# Substitutions in a minibinder against a SEC-C domain-containing protein

The target was a SEC-C domain-containing protein from Eubacteriaceae.

Target sequence: MSLYADWKQTIEDNSQTAAGQRAFWDGFCEREKHIYEDLLGRQEARVTGTVAAFAKKYAMPETEILGFLDGISESLTNAPPTLDEVTADREWILDIDWEKLYWNMVKVPAPWLYELPQWEGILSADRRKAIYKKCRARNTVIKEQKVGRNDPCPCGSGKKYKKCCGRI

Starting binder: MSKEELPEEAREILERIARKNPPEDPEGFYNFFPQLALAAKDYDYPEFFYIAYRGVKLYGVEDDPEVLDDLEELVDALMRER

Predicted starting complex, target first:
């Protein structure tokens, strides 16, 4: 099967108990963070690689490199790899959009990633603060309106709020 | 735990996500979140939300603002049961 299918199976295999799930995600998040520390430290937006090379470099199972590729896929200016087609030796190219990457790290949120000191060489503190505030202001608007996401939109469209004025 | 063992609020939100953005793997999607709920008390909010988000993407639910907002509601519901 594909490495991406194996990544999915790995998560399912490690979700049988609360302790196993916690141990798996703690380990994966720490190893994935090391990838981002290196990428941000190099400051090169175009990253080429293979699953085999990244797995060796960061001391991770190849399946976890698929987890990394899945995680960064929405933060690129180019088309992301088709994850089901990625093999160990197939070369891929990631053209990283730094502002999208920072936004997505705040969005999910992953403070262990968006607080990495290596961001200082990529985006100014003012720009990072602006992205952070804009991303968080989305949630504040929903809460301050006291309109449920599934409530009728106050604009009168007849649509649910989240499908109308609550869209991002 | 199965989807039926989730609190009613959480189950309704999960089903709403799936109706709006049908997962590519519905069985995996409906099994993932009850299993994640087992660990809710062991996480802080950012870690728990991050894992939930990764699960949404893993099972083929399209990443859009509506999914994120519904996921915030789901995570809030699951963590109230801690």

All structures and outcomes below were computed, not measured at the bench.

## Trial 1: P46Q and R54A

The P46Q/R54A variant was predicted to be far less able to bind than its parent, the starting design, and could not be placed reliably on the target. In the parent, P46 rested on target P111. R54 lay against target W25 and F28, formed a salt bridge with E32 and hydrogen-bonded to the G67 backbone. Alanine can supply neither that reach nor that charge, a plausible cause, though P46Q may have contributed.

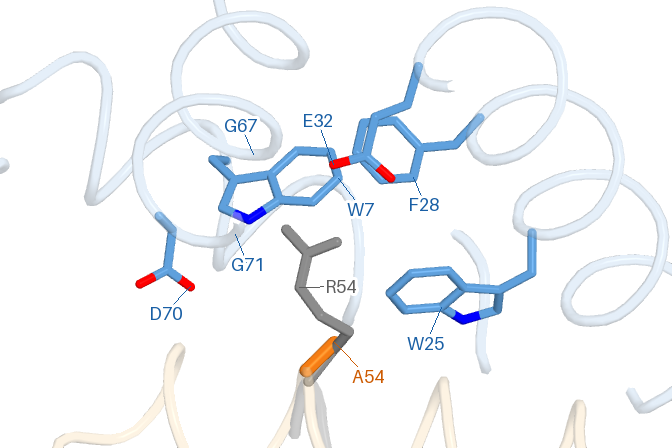
R54A laid onto the parent's pose, with the old side chain gray, the new one orange, and target residues including W25, F28, E32 and G67 blue. The close-ups each come from a single predicted structure, whose polar contacts are dashed; only those that persist from model to model count as bonds in the text.

## Trial 2: K57M and E73Y

All told, the K57M/E73Y variant was expected to bind much more weakly, and its position on the target was uncertain. Binder K57 had touched target D70 and paired with E74, whereas binder E73 had no consistent partner. Methionine keeps lysine's length but lacks its charge, so it probably suited this acidic patch poorly. An indirect effect of E73Y remained possible.

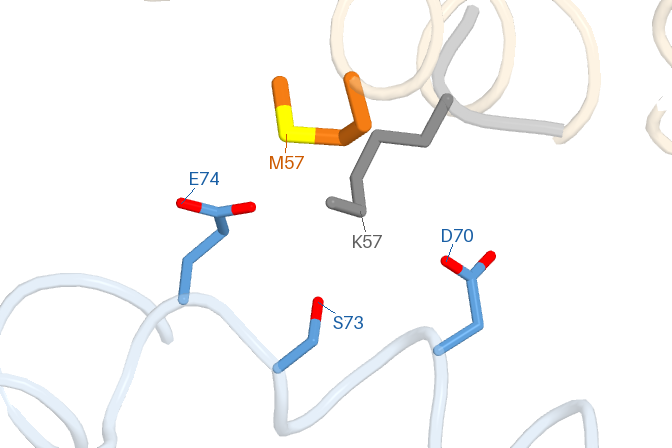
K57M laid onto the parent's pose, beside target D70, S73 and E74.

## Trial 3: D25Q, L36S and K57R

Following D25Q, L36S and K57R, the modelled complex was far less stable. Binder Q25 gave up the aspartate's salt bridge to target K8, but much else looked favorable. S36 hydrogen-bonded to target Q21, which leucine had only grazed. R57 kept the bridge to target E74 and added both a bridge and a backbone hydrogen bond to D70, while binder D42 gained a bridge to target R22.

The contacts did not explain so large a drop. Replacing a helical leucine with serine might have weakened the binder's own fold.

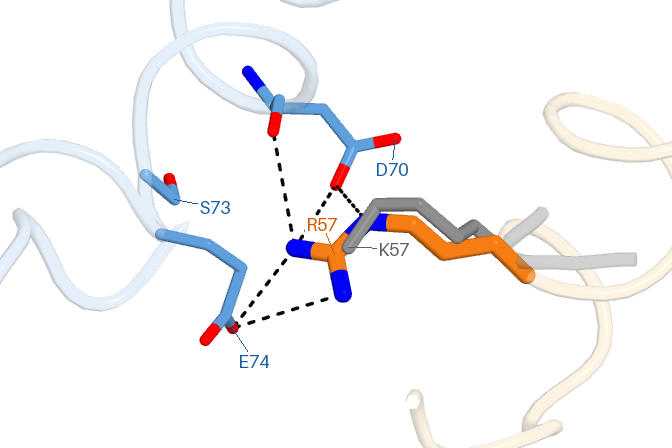
K57R with target D70, S73 and E74.

## Trial 4: D42S, R54P and L58R

For predicted binding, D42S, R54P and L58R were very harmful, and no dependable binding mode emerged. Binder D42 had made a backbone hydrogen bond with target R22, and L58 had nestled against target Y4, K8 and I11. Proline removed the charged side chain of R54 and probably disturbed helix 3. Arginine at 58 would also put a positive charge in a largely nonpolar spot beside target K8. Either could have been enough.

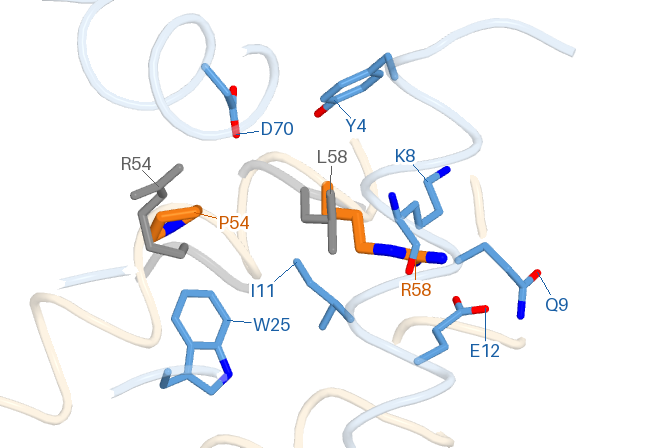
L58R and R54P laid onto the parent's pose, near target Y4, K8, I11, W25 and D70.

## Trial 5: R16F, F32M and D63S

With R16F, F32M and D63S, the binder's computed hold loosened greatly, leaving its placement unresolved. Binder R16 had made no lasting contact, F32 had leaned on target I11, and D63 had paired with target K107 while sitting near the like-charged E74. Losing an aromatic ring and a salt bridge together may have outweighed any relief from that repulsion.

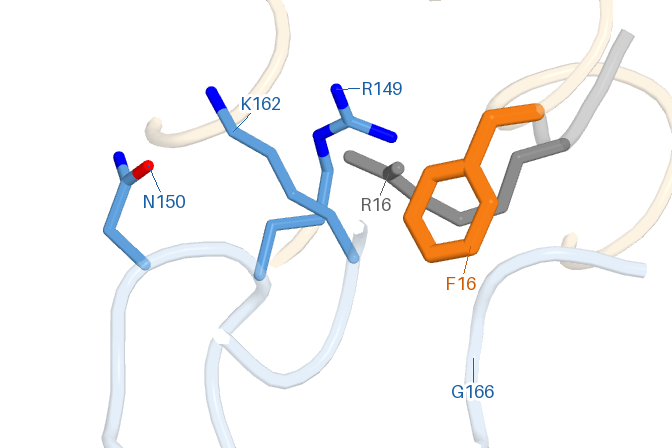
R16F with target R149, N150, K162 and G166.

## Trial 6: I51L and E66S

The complex bearing I51L and E66S was likely much looser than the parent's. Binder residue 51 touched target W25 as either isomer, and residue 66 had no regular partner before or after. However, the binder shifted on the target, and its R54 lost contact with W25. Leucine's different branching may have changed how helix 3 sat against the tryptophan, although E66S was not ruled out.

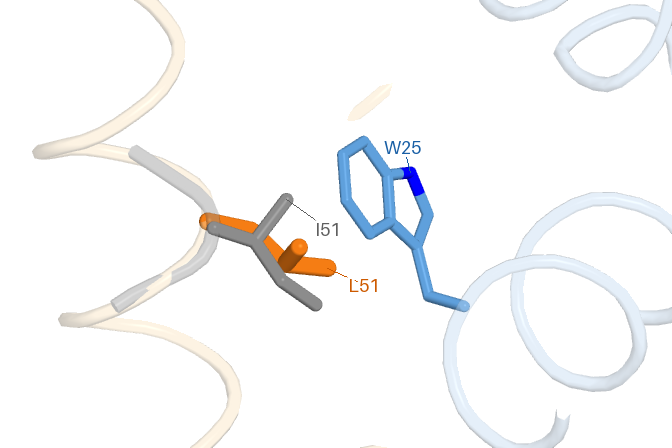
I51L against target W25.

## Trial 7: Y43Q, R54Q and D70N

The Y43Q/R54Q/D70N variant was predicted to be much less able to bind. Binder Q43 still touched target R22, and binder residue 70 stayed out of the interface. Q54 kept contact with target W25 but lost arginine's links to F28, E32 and G67.

The binder also moved. Its Y45 and P46 picked up target R22 and W112, while its F32, D42 and K57 lost contacts with I11, R22 and D70. Together with the alanine and proline variants, this suggested that position 54 needed a long, positive side chain, though it was never changed alone.

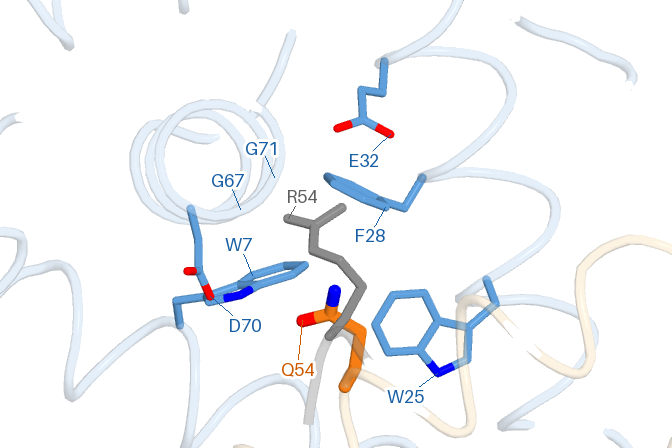
R54Q among target W25, F28, E32, G67 and their neighbors.

## Trial 8: R16A and E47D

Overall, the R16A/E47D variant was expected to bind far more weakly, and it settled into no trustworthy pose. Binder E47 had lain against target W112, close to the like-charged D26. Aspartate kept the negative charge while offering less chain to cover the ring, and it favors helices less. R16 had no stable target contact but might have supported the binder's fold.

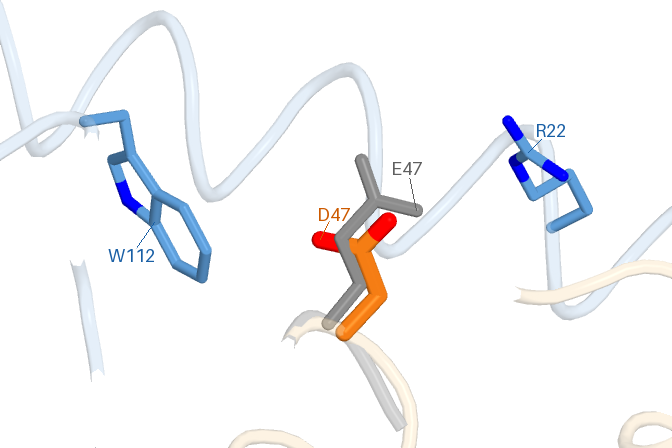
E47D laid onto the parent's pose, with target R22 and W112.

## Trial 9: D42N and Y50Q

Following D42N and Y50Q, the modelled complex was less stable. Binder N42 preserved the backbone hydrogen bond with target R22. Y50 had fitted among target C29, V108, A110 and W112, hydrogen-bonding to E32 and the V108 backbone, and glutamine retained only the W112 contact. Binder K57 also lost its contact with target D70. The likeliest explanation was that this pocket suited a broad ring with a polar tip.

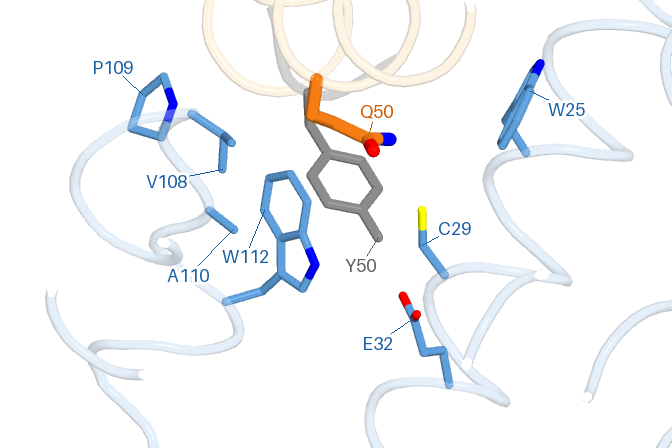
Y50Q among target W25, C29, E32, V108, A110 and W112.

## Trial 10: K20Q and Y53M

For predicted binding, K20Q and Y53M were harmful. Binder residue 20 stayed clear of the target. Y53 had covered target K107 and V108, but methionine only brushed V108, and a new contact between binder Y50 and target W25 did not make up the difference. A flat ring probably covered the valine and the lysine's hydrocarbon stem better than a narrow, flexible chain. The starting design was still the parent.

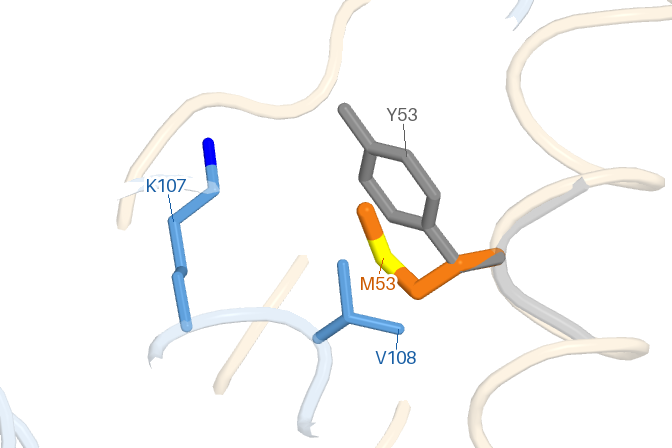
Y53M beside target K107 and V108.

## Trial 11: D42E and P46E

With D42E and P46E, the binder's computed hold tightened, and this variant became the parent. The longer E42 kept the backbone hydrogen bond with target R22 and now also lay against A18 and R22. E46 touched target P109, where proline had touched P111.

Elsewhere, binder Q35 and A39 engaged target Q21, L58 gained a backbone hydrogen bond with target Y4, and E47 no longer sat near target D26. The gain may have come from slightly better seating of helices 2 and 3, with neither substitution separately responsible on this evidence.

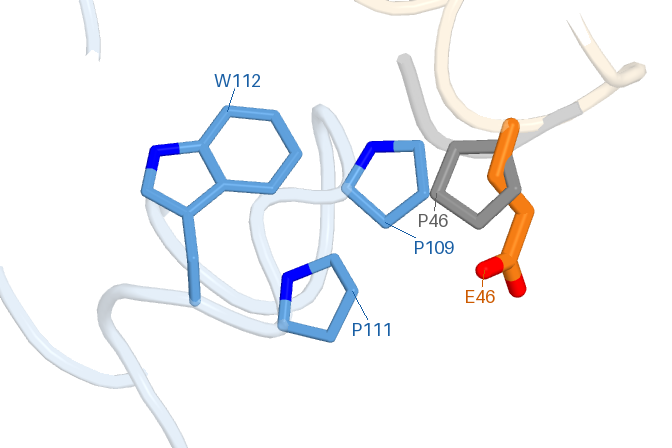
P46E with target P109, P111 and W112.

## Trial 12: E47R and L68M

The complex bearing E47R and L68M was likely tighter than the parent's, so both were carried forward. In that parent, binder E47 had paired with target R22. Arginine instead bridged to target D26 and stretched along C29 and W112, while binder E42 took up a salt bridge with R22 and Y50 gained contact with target W25. Both target charges now had a partner.

Binder M68 touched target K107 just as leucine had, so the charge reversal seemed the likelier source of the gain.

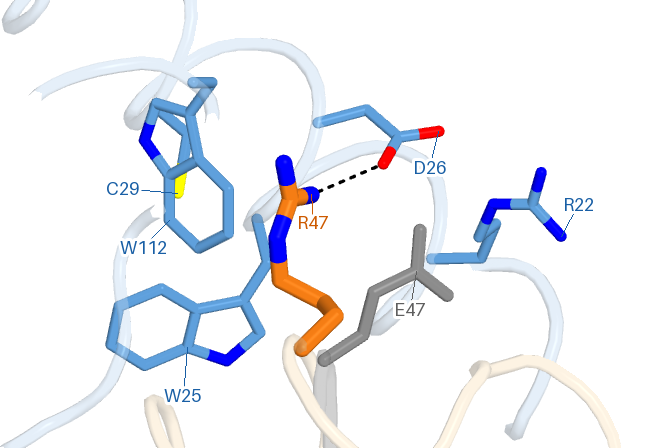
E47R among target R22, W25, D26, C29 and W112.

## Trial 13: P65E and E72K

The P65E/E72K variant was predicted to be about as able to bind as the parent, which was retained. Binder P65 had only skimmed target R138 and I142, whereas glutamate bridged to R138 and rested on I142. Meanwhile, E72K removed a salt bridge with target K143. The gain and the loss may have cancelled, or neither may have mattered much.

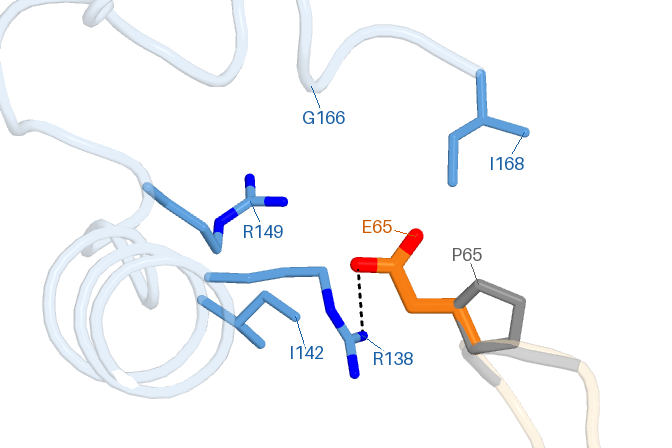
P65E near target R138, I142, R149, G166 and I168.

## Trial 14: N31R, D63E and P65W

All told, the N31R/D63E/P65W variant was expected to bind more strongly, and it became the parent. Binder N31 had lacked a partner, but arginine reached target E12 and formed a salt bridge. E63 kept the aspartate's bridge to target K107. W65 spread across target I142, Y161, G166 and I168, a mostly nonpolar surface suited to a large ring.

Binder D64 and E66 also engaged target R149, while M68 left target K107. With new contacts at separate sites, the improvement could not be assigned to one substitution.

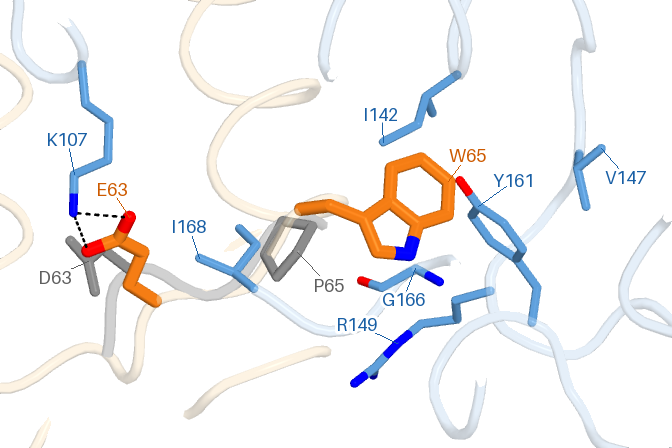
P65W and D63E with target K107, I142, R149, Y161, G166 and I168.

## Trial 15: D25K and E72K

Following D25K and E72K, the modelled complex was less stable, and both were dropped. Binder residue 25 went from grazing target K8 to grazing Q9 and E12. K72 still touched target K143, but a salt bridge had become a meeting of like charges.

Contacts also rearranged: binder E24 and F32 gained links to target K8 and Q21, Q35 exchanged target S15 and Q21 for Q16, and A39 left target A18. Since E72K had also appeared in the neutral trial 13, repulsion at K143 may have been only part of the cause.

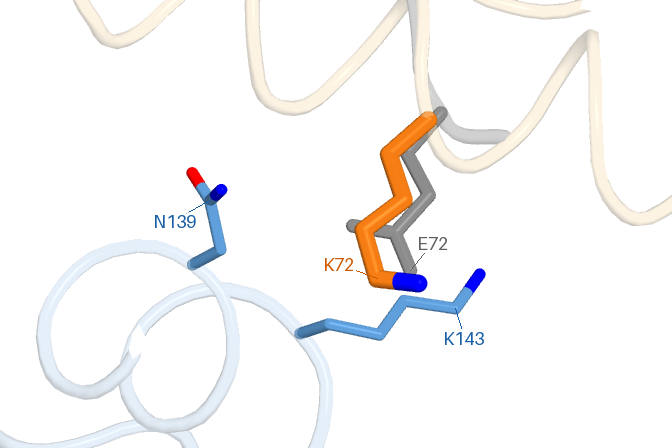
E72K with target N139 and K143.

## Trial 16: W65E and D69E

For predicted binding, W65E and D69E were essentially inconsequential, and the parent was kept. Binder E65 traded the tryptophan's broad contact for a salt bridge with target R138, and D64 and E66 lost their links to target R149. Residue 69 lost only a faint contact with target K143. The site apparently accepted either a ring or an acid at 65, so tryptophan did not seem essential to the previous gain.

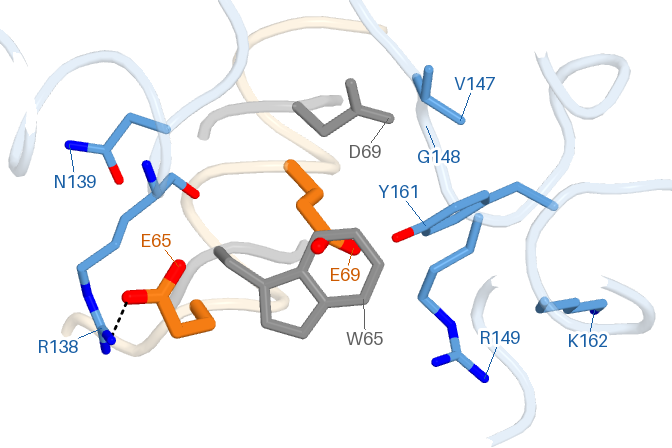
W65E and D69E near target R138, N139, R149, Y161 and K162.

## The final design and what the predictions favored

The best design came from trial 14 and carried N31R, D42E, P46E, E47R, D63E, P65W and L68M. It was predicted to bind far better than the start, with a confidently modelled interface.

Final binder: MSKEELPEEAREILERIARKNPPEDPEGFYRFFPQLALAAKEYDYERFFYIAYRGVKLYGVEEDWEVMDDLEELVDALMRER

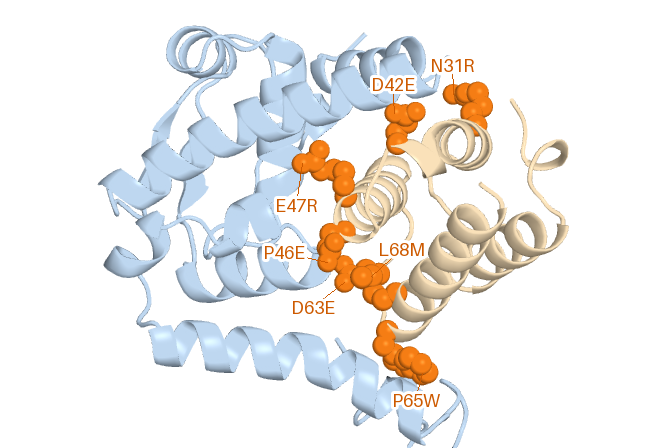
The whole final complex, with the target pale blue, the binder pale orange and the side chains that differ from the start as orange spheres.

Most substitutions came in groups, so preferences at single positions were inferences. The predictions favored binder helix 3 as the core, with tyrosines at 50 and 53 against the target surface around W25, K107, V108 and W112. They also favored keeping nonpolar I51 on target W25, L58 by target Y4 and K8, and F32 on target I11.

Around that core, they favored long side chains of complementary charge. The binder's R31, R47, R54 and K57 met target E12, D26, E32 and the D70/E74 pair, respectively, while its E42 and E63 met target R22 and K107. Helix 4 seemed more tolerant, accepting tryptophan or glutamate at 65.

The changes to avoid, as far as the predictions went, were removing the positive charge at binder 54 or 57, losing the rings at 50 or 53, shortening the acid at 47, and putting proline or a charged replacement for L58 into helix 3. Even the conservative I51L and K57R appeared only in variants predicted to bind far more weakly.